Biochemist: The target is the phage integrase central domain-containing protein from Hyphomicrobiales.

Its sequence is: MQAYRKVTREGGDPLATPREARRIVPTFRVAAEIVHAEHEISWKNPKHAKQWITTLTQYAYPVIGDYRVNAIATSDVLRVLSPIWLTKPENAIRVRQRISTVMDWAKAAGYRSEHNPVEGVTRGLPKQTDTDQHHAAVPLQ

The starting antibody Fv is: VH: EVQLVQSGAEVKKPGSSVKVSCKASGYRFTDYEIHWVRQAPGQGLEWIGEIVPDNDDTKYNQKFKDRATLTVDKSTSTAYMELSSLRSEDTAVYYCARMFIARFIISNPVWGQGTLVTVSS VL: DIQMTQSPSSVSASVGDRVTITCKASQSISDYLAWYQQKPGKSPKLLIYKASTLQSGVPSRFSDSGSGTDFTLTISSLQPEDFATYFCQQFYSYALTFGGGTKVEIK

In silico complex, binder last:
């Protein structure tokens, strides 16, 4: 990591420095679009790619879509999940994982310093029906 | 559907100014950057600058810094590019584009249709 | 400013041909490079960036490679809709700069 090459009088130009981040922190909606675009090439099923973003649009955006990704708290994630946790448990599991994926990206990209707000959110949610498991674990996918 | 609709073609005399508008719709205007790029006839693309509508922060290509002004009107979701002291070499198609260019990521840009500005004596 | 040198300036090719376009930066830009397609009278379209991130709806026959200063866009089997002008762009540093373009023409 070199900031600047020292300019010489022989007419050498200093190397251009990396573009400074604009300081605009993306909203969840914008971050989700970016993450979707990045992952879309790796998804082999186009229907899954479309469902990925459509599910977030339906359930997450009304609550957190306009929040900046650095400002999303676990309580906000709880507000997304609570209405659907028992009534639409498969959708709720997918929404939880997809929010987690977007928030991991936000931290990795330097837009968020706090831990992923999805961590521990299930502690505030009732147990779901377990069809093939020994405990009330929520699948991450 | 996300759209950027630009104002119509302009014919200008040298030494005058032009102000091109770019009306955005279909998304939250303050969420993305607006970039301005021009293309002279038969030539490549040249970046003029960018503006962040949320806080009016701007960056300009130094070539244009003294002549270009980028502004937004959040109430109408419209971006403006004004270029003063026009010369014949400023004859070009001027594009606005919605982008989010993070440190290592570009969102999928949406472009306006372009505005031809002709500078003739 | 970072200069982007693109070659060739044009290429004449047939449907099914493999086409390779190169772009060289005047200094390292890591992998912060994007490729655009532009058809006559139309706005540019982002194809791919950062060495292999395809935009939605871009066919898999487009690929890019490179890091540092030397970058390549490849069209593995040229289709009729691929006859266009292609530009590279660096987004590493201000001012953002484009290559001079490569026109892909029907042979």

Structural biologist: All the structures and binding outcomes here are computational predictions, and none has been measured.

Biochemist: With each chain numbered sequentially, the first candidate is light-chain S56D in CDR-L2, where serine hydrogen-bonds to target Glu40. Should it go into the affinity-maturation round?

Structural biologist: No; it is predicted to undermine binding, so the start remains our reference. The model cannot place this candidate reliably, but an aspartate near Glu40 would plausibly trade a hydrogen bond for charge repulsion.

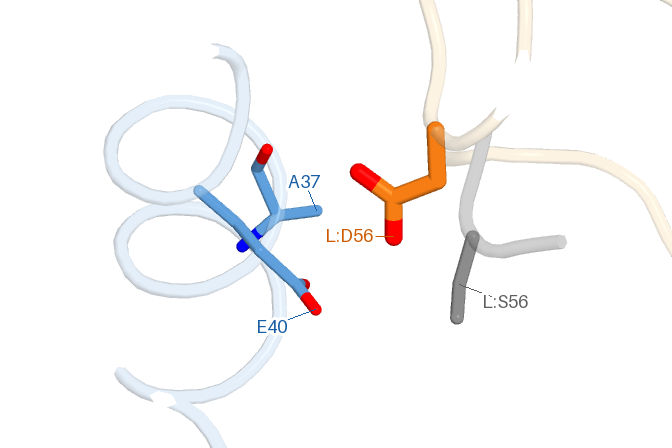
Light-chain S56D is shown with target Ala37 and Glu40, with the old side chain gray, the new one orange and target residues blue. In every panel, a dashed line is a polar contact in that particular model; the text counts only contacts that most of the models share.

Biochemist: Heavy-chain Ser107 in CDR-H3 only grazes target Ile34. Could S107H cost the binder some of its grip?

Structural biologist: No, the predicted grip tightens, and this becomes the reference. Histidine hydrogen-bonds to target Glu33 and lies against both it and Ile34. Elsewhere, heavy-chain Glu50 gains contact with target Arg23, while heavy-chain Ile105 leaves target Trp105. The ring probably covers helix surface that serine is too short to reach.

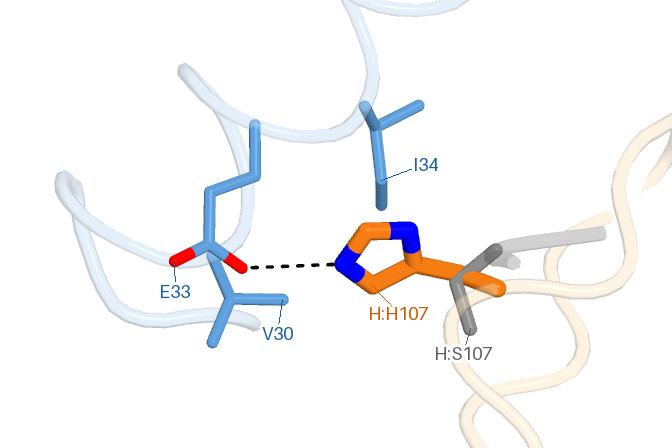
Heavy-chain S107H is shown with target Val30, Glu33 and Ile34.

Biochemist: Heavy-chain Arg28 in CDR-H1 rests against target Asp66 and forms a salt bridge with it. Following R28I, how does the binder compare with the reference?

Structural biologist: It is predicted to bind better, so the change is kept. Isoleucine sits against target Arg29 instead. Removing a positive charge near that arginine, while offering a nonpolar surface to its hydrocarbon stem, may be worth more than the lost bridge.

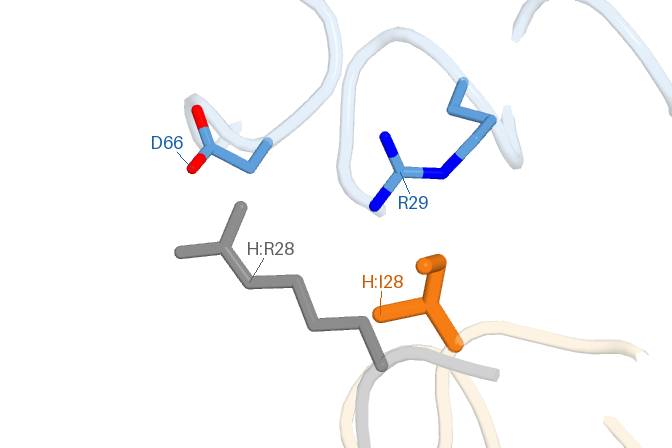
Heavy-chain R28I is shown with target Arg29 and Asp66.

Biochemist: In CDR-H3, heavy-chain Phe100 nestles against target Ile24, Pro26 and Val30, while heavy-chain Arg103 brushes target Arg19. Should F100Y and R103D go forward together?

Structural biologist: No; the pair is predicted to undermine binding severely, and no dependable bound arrangement emerges. A tyrosine hydroxyl could be costly to bury in that hydrophobic patch, or the charge reversal could disturb the loop. This candidate cannot tell us which change is responsible.

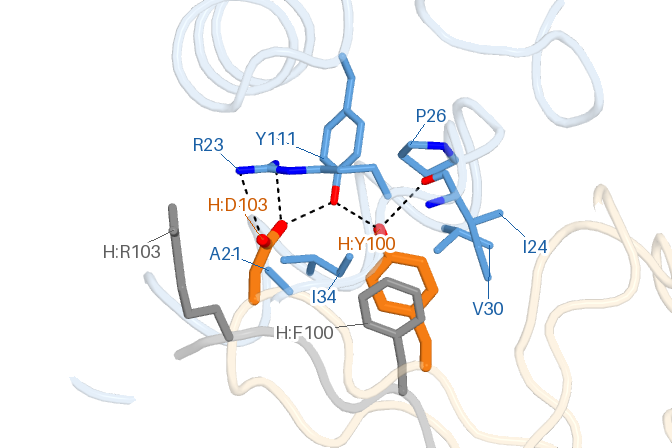
Heavy-chain F100Y and R103D are shown with target Ala21, Arg23, Ile24, Pro26, Val30, Ile34 and Tyr111.

Biochemist: Heavy-chain Glu33 in CDR-H1 touches target Ile24, and heavy-chain Lys59 in CDR-H2 has no consistent partner on the target. Could E33R with K59Y cost some grip?

Structural biologist: Yes, the computed grip loosens greatly, so neither is kept. The new contacts are too uncertain to describe. Arginine might be repelled by target Arg19, which forms a salt bridge with this glutamate in the starting design, but K59Y could also contribute.

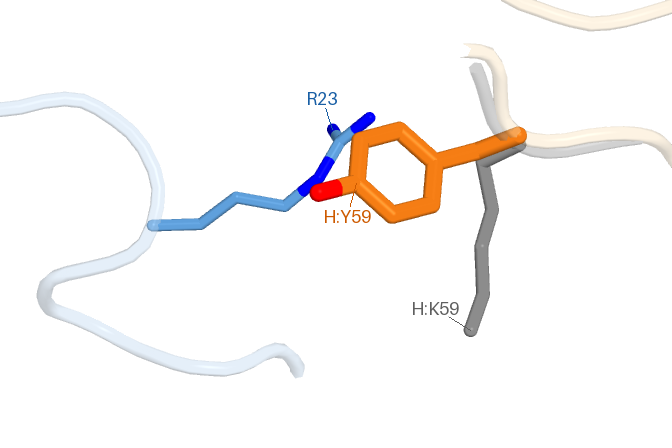
Heavy-chain K59Y is shown with target Arg23, with the candidate laid onto the earlier design's pose.

Biochemist: Heavy-chain Asp54 in CDR-H2 forms a salt bridge with target Arg68, and light-chain Tyr94 in CDR-L3 leans on target Arg19. Following heavy-chain D54Y and light-chain Y94D, how does binding compare?

Structural biologist: It is predicted to be better, and both changes enter the reference. The new tyrosine lies against Arg68. The new aspartate stays against Arg19, adding a salt bridge and a backbone hydrogen bond. Heavy-chain Glu50 also pairs with Arg19, and heavy-chain Phe100 reaches target Tyr111, although heavy-chain Lys59 now sits near the like charge of target Arg23. More acidic surroundings probably suit Arg19, but neither change can take the credit alone.

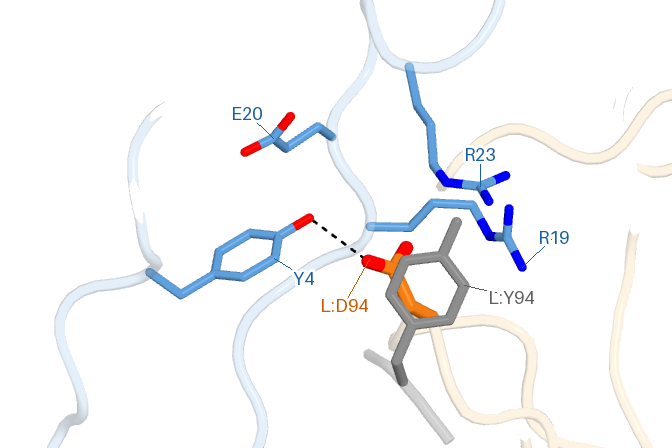
Light-chain Y94D is shown with target Tyr4, Arg19, Glu20 and Arg23.

Biochemist: Heavy-chain Arg103 now makes glancing contact with target Arg19 and Ala21. Should R103K go into the maturation round?

Structural biologist: It is optional; predicted binding seems unaffected, and the reference keeps arginine. Lysine only skims target Tyr111. Both side chains are positive and neither engages the target much, which may explain why they are interchangeable.

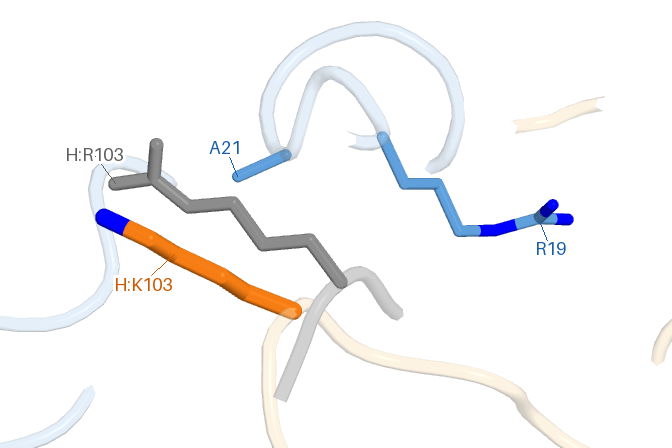
Heavy-chain R103K is shown with target Arg19 and Ala21.

Biochemist: Heavy-chain His107 lies against target Glu33 and Ile34, hydrogen-bonding to the glutamate. Could H107F weaken the binder's hold?

Structural biologist: No, the modelled hold stays about as before, and histidine remains in the reference. Phenylalanine covers the same residues without the hydrogen bond. That suggests a ring against this helix matters more than the bond itself.

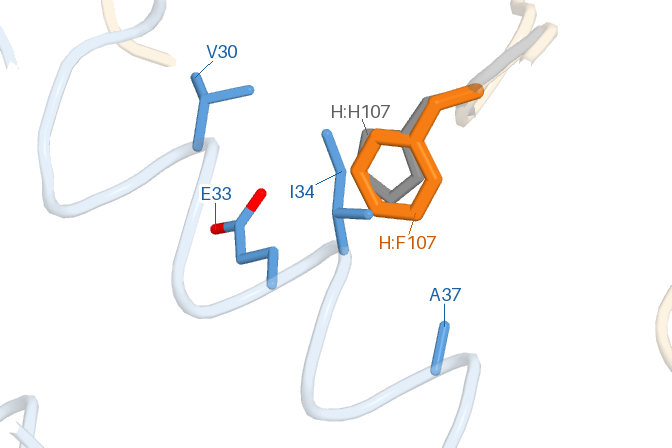
Heavy-chain H107F is shown with target Val30, Glu33, Ile34 and Ala37.

Biochemist: Light-chain Tyr92 in CDR-L3 rests on target Pro18, and its backbone hydrogen-bonds to that of target Arg19. How does Y92F compare with the reference?

Structural biologist: It is expected to bind comparably, so tyrosine stays. Phenylalanine preserves both the proline contact and the backbone bond. Neither interaction appears to need the hydroxyl.

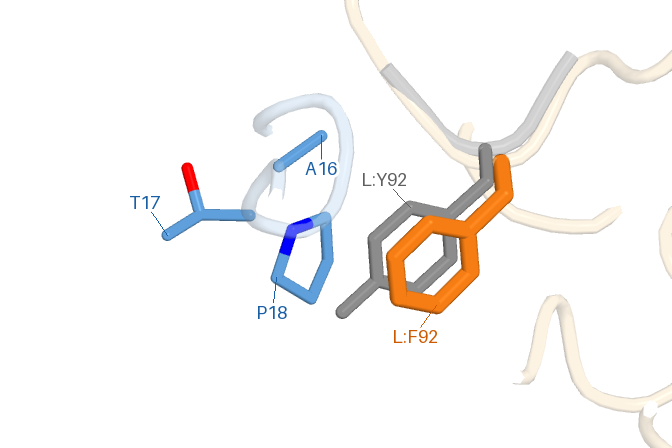
Light-chain Y92F is shown with target Ala16, Thr17 and Pro18.

Biochemist: Back to heavy-chain Glu33, which touches target Ile24. Should E33W, on its own, go forward?

Structural biologist: No; it is predicted to damage binding badly. The model finds no trustworthy placement, so the reason is tentative. Tryptophan may be too bulky beside Ile24, and it removes a negative charge near target Arg19. Both ideas also fit the earlier candidate with arginine here.

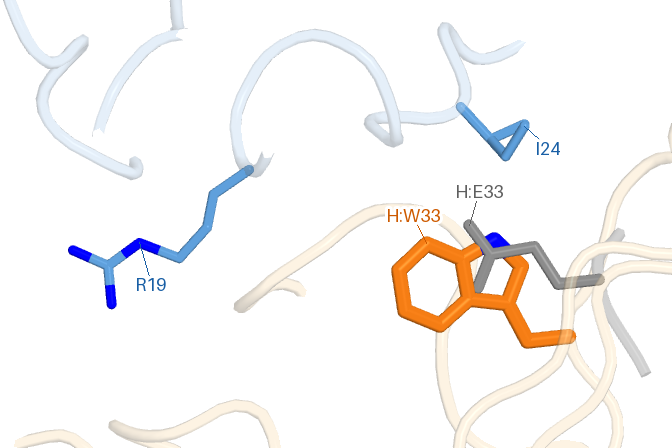
Heavy-chain E33W is shown with target Arg19 and Ile24.

Biochemist: Heavy-chain H107K replaces the ring that meets target Glu33 and Ile34 with lysine. Could that cost some grip?

Structural biologist: Yes, the predicted grip loosens sharply, so histidine stays. Lysine finds no lasting target contact, despite the nearby glutamate. Heavy-chain Glu33 and Phe100 both lose target Ile24, which heavy-chain Tyr54 now touches, and heavy-chain Thr30 loses its backbone hydrogen bond to target Arg68. Taken with serine and phenylalanine, this suggests the site rewards a flat ring, and a flexible chain is no substitute even with a complementary charge.

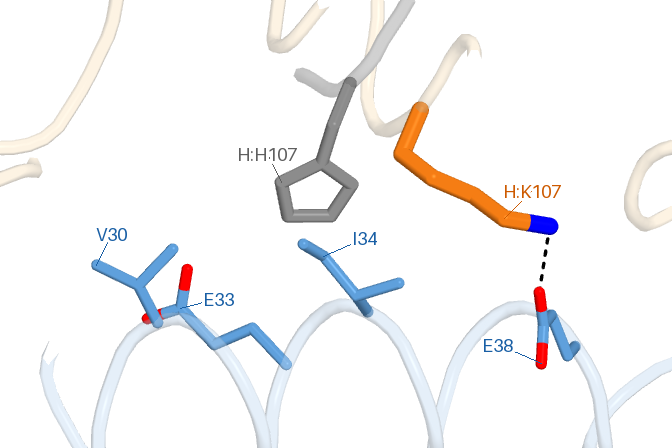
Heavy-chain H107K is shown with target Val30, Glu33, Ile34 and Glu38.

Biochemist: Heavy-chain Ile101 in CDR-H3 presses against target Arg19. Following I101P, how does the binder compare?

Structural biologist: It is predicted to bind worse than the reference and is set aside. Proline hardly reaches Arg19, and heavy-chain Phe100 loses contact with target Tyr111. Proline's compact ring probably offers less surface to the arginine, and its constrained backbone may reshape the loop.

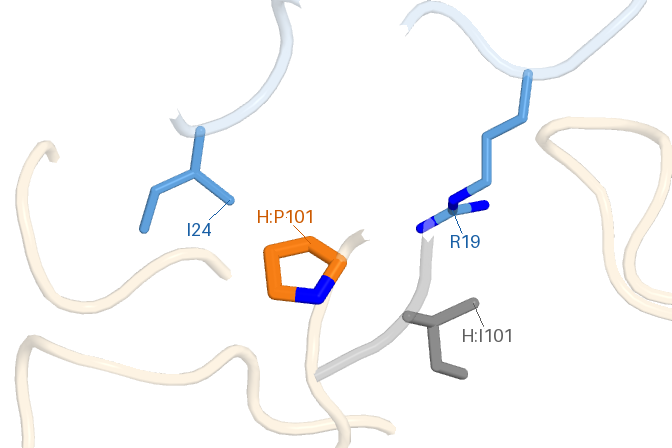
Heavy-chain I101P is shown with target Arg19 and Ile24.

Biochemist: Heavy-chain Phe104, also in CDR-H3, sits against target Ala109. Should F104Y go into the maturation round?

Structural biologist: Yes; it seems to boost predicted binding, and this becomes the reference. Yet tyrosine only grazes Ala109, and heavy-chain Phe100 loses target Tyr111. The contacts do not explain the gain.

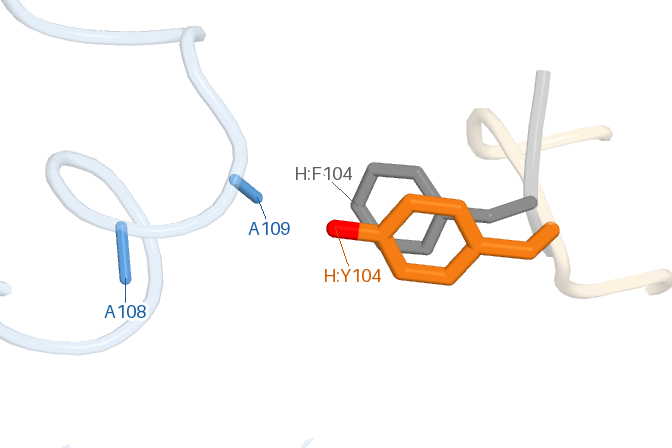
Heavy-chain F104Y is shown with target Ala108 and Ala109.

Biochemist: Heavy-chain Asp31 in CDR-H1 meets the target through a hydrogen bond to Thr27, a salt bridge with Arg29 and contact with Val30. Could D31L cost the binder some of its hold?

Structural biologist: Yes, the computed hold weakens greatly, so aspartate stays. The candidate's position on the target is uncertain. Leucine could in principle suit Val30, but its side chain can make neither polar interaction, which is the likely problem.

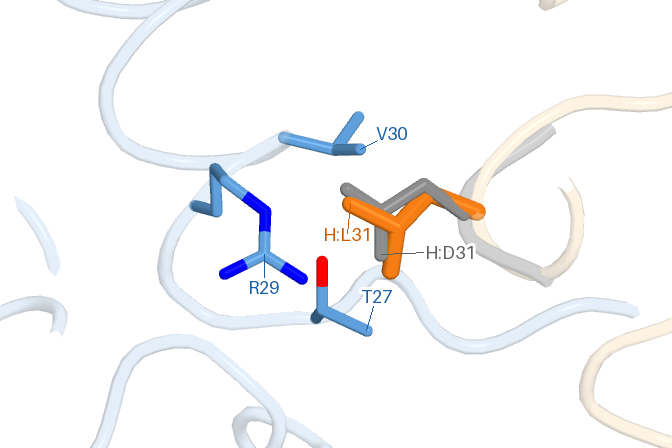
Heavy-chain D31L is shown with target Thr27, Arg29 and Val30, with the candidate laid onto the earlier design's pose.

Biochemist: Which candidate ranks best overall?

Structural biologist: The one carrying heavy-chain R28I, D54Y, F104Y and S107H with light-chain Y94D. It is predicted to bind far better than the start, with moderate confidence in the modelled interface.

Its sequence is: VH: EVQLVQSGAEVKKPGSSVKVSCKASGYIFTDYEIHWVRQAPGQGLEWIGEIVPYNDDTKYNQKFKDRATLTVDKSTSTAYMELSSLRSEDTAVYYCARMFIARYIIHNPVWGQGTLVTVSS VL: DIQMTQSPSSVSASVGDRVTITCKASQSISDYLAWYQQKPGKSPKLLIYKASTLQSGVPSRFSDSGSGTDFTLTISSLQPEDFATYFCQQFYSDALTFGGGTKVEIK

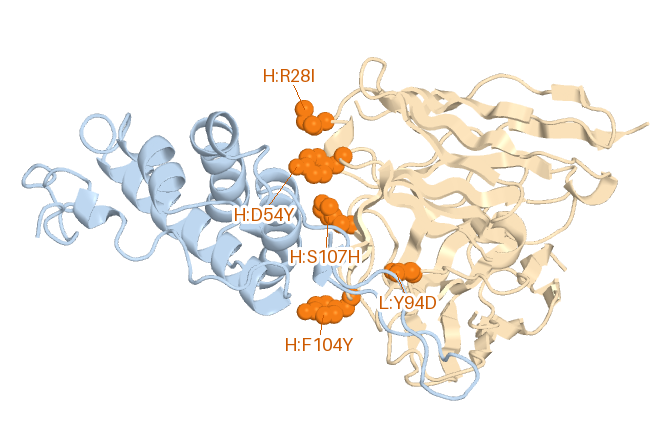
The final complex is shown with the target pale blue, the binder pale orange and side chains that differ from the start as orange spheres.

Biochemist: So what does this target want from a binder?

Structural biologist: The predictions favor acidic side chains facing target Arg19, Arg23 and Arg29. Light-chain Asp94 and heavy-chain Glu50 pair with Arg19, heavy-chain Glu50 and Asp57 with Arg23, and heavy-chain Asp31 with Arg29. Not every salt bridge seems necessary, though: heavy-chain Ile28 and Tyr54 simply lie against target Arg29 and Arg68, with Tyr54 assessed only alongside light-chain Asp94.

They also favor rings on the target's nonpolar surfaces: heavy-chain Phe100 over Ile24, Val25, Pro26 and Val30, histidine or phenylalanine at heavy-chain 107 beside Ile34, and tyrosine or phenylalanine at light-chain 92 on Pro18. In the heavy chain, they support keeping Glu33 and Ile101, accept arginine or lysine at 103, and prefer tyrosine at 104 for unclear reasons.

They disfavor aspartate at light-chain 56 and, in the heavy chain, leucine at 31, tryptophan at 33, proline at 101 and lysine at 107, along with the pairs F100Y with R103D and E33R with K59Y.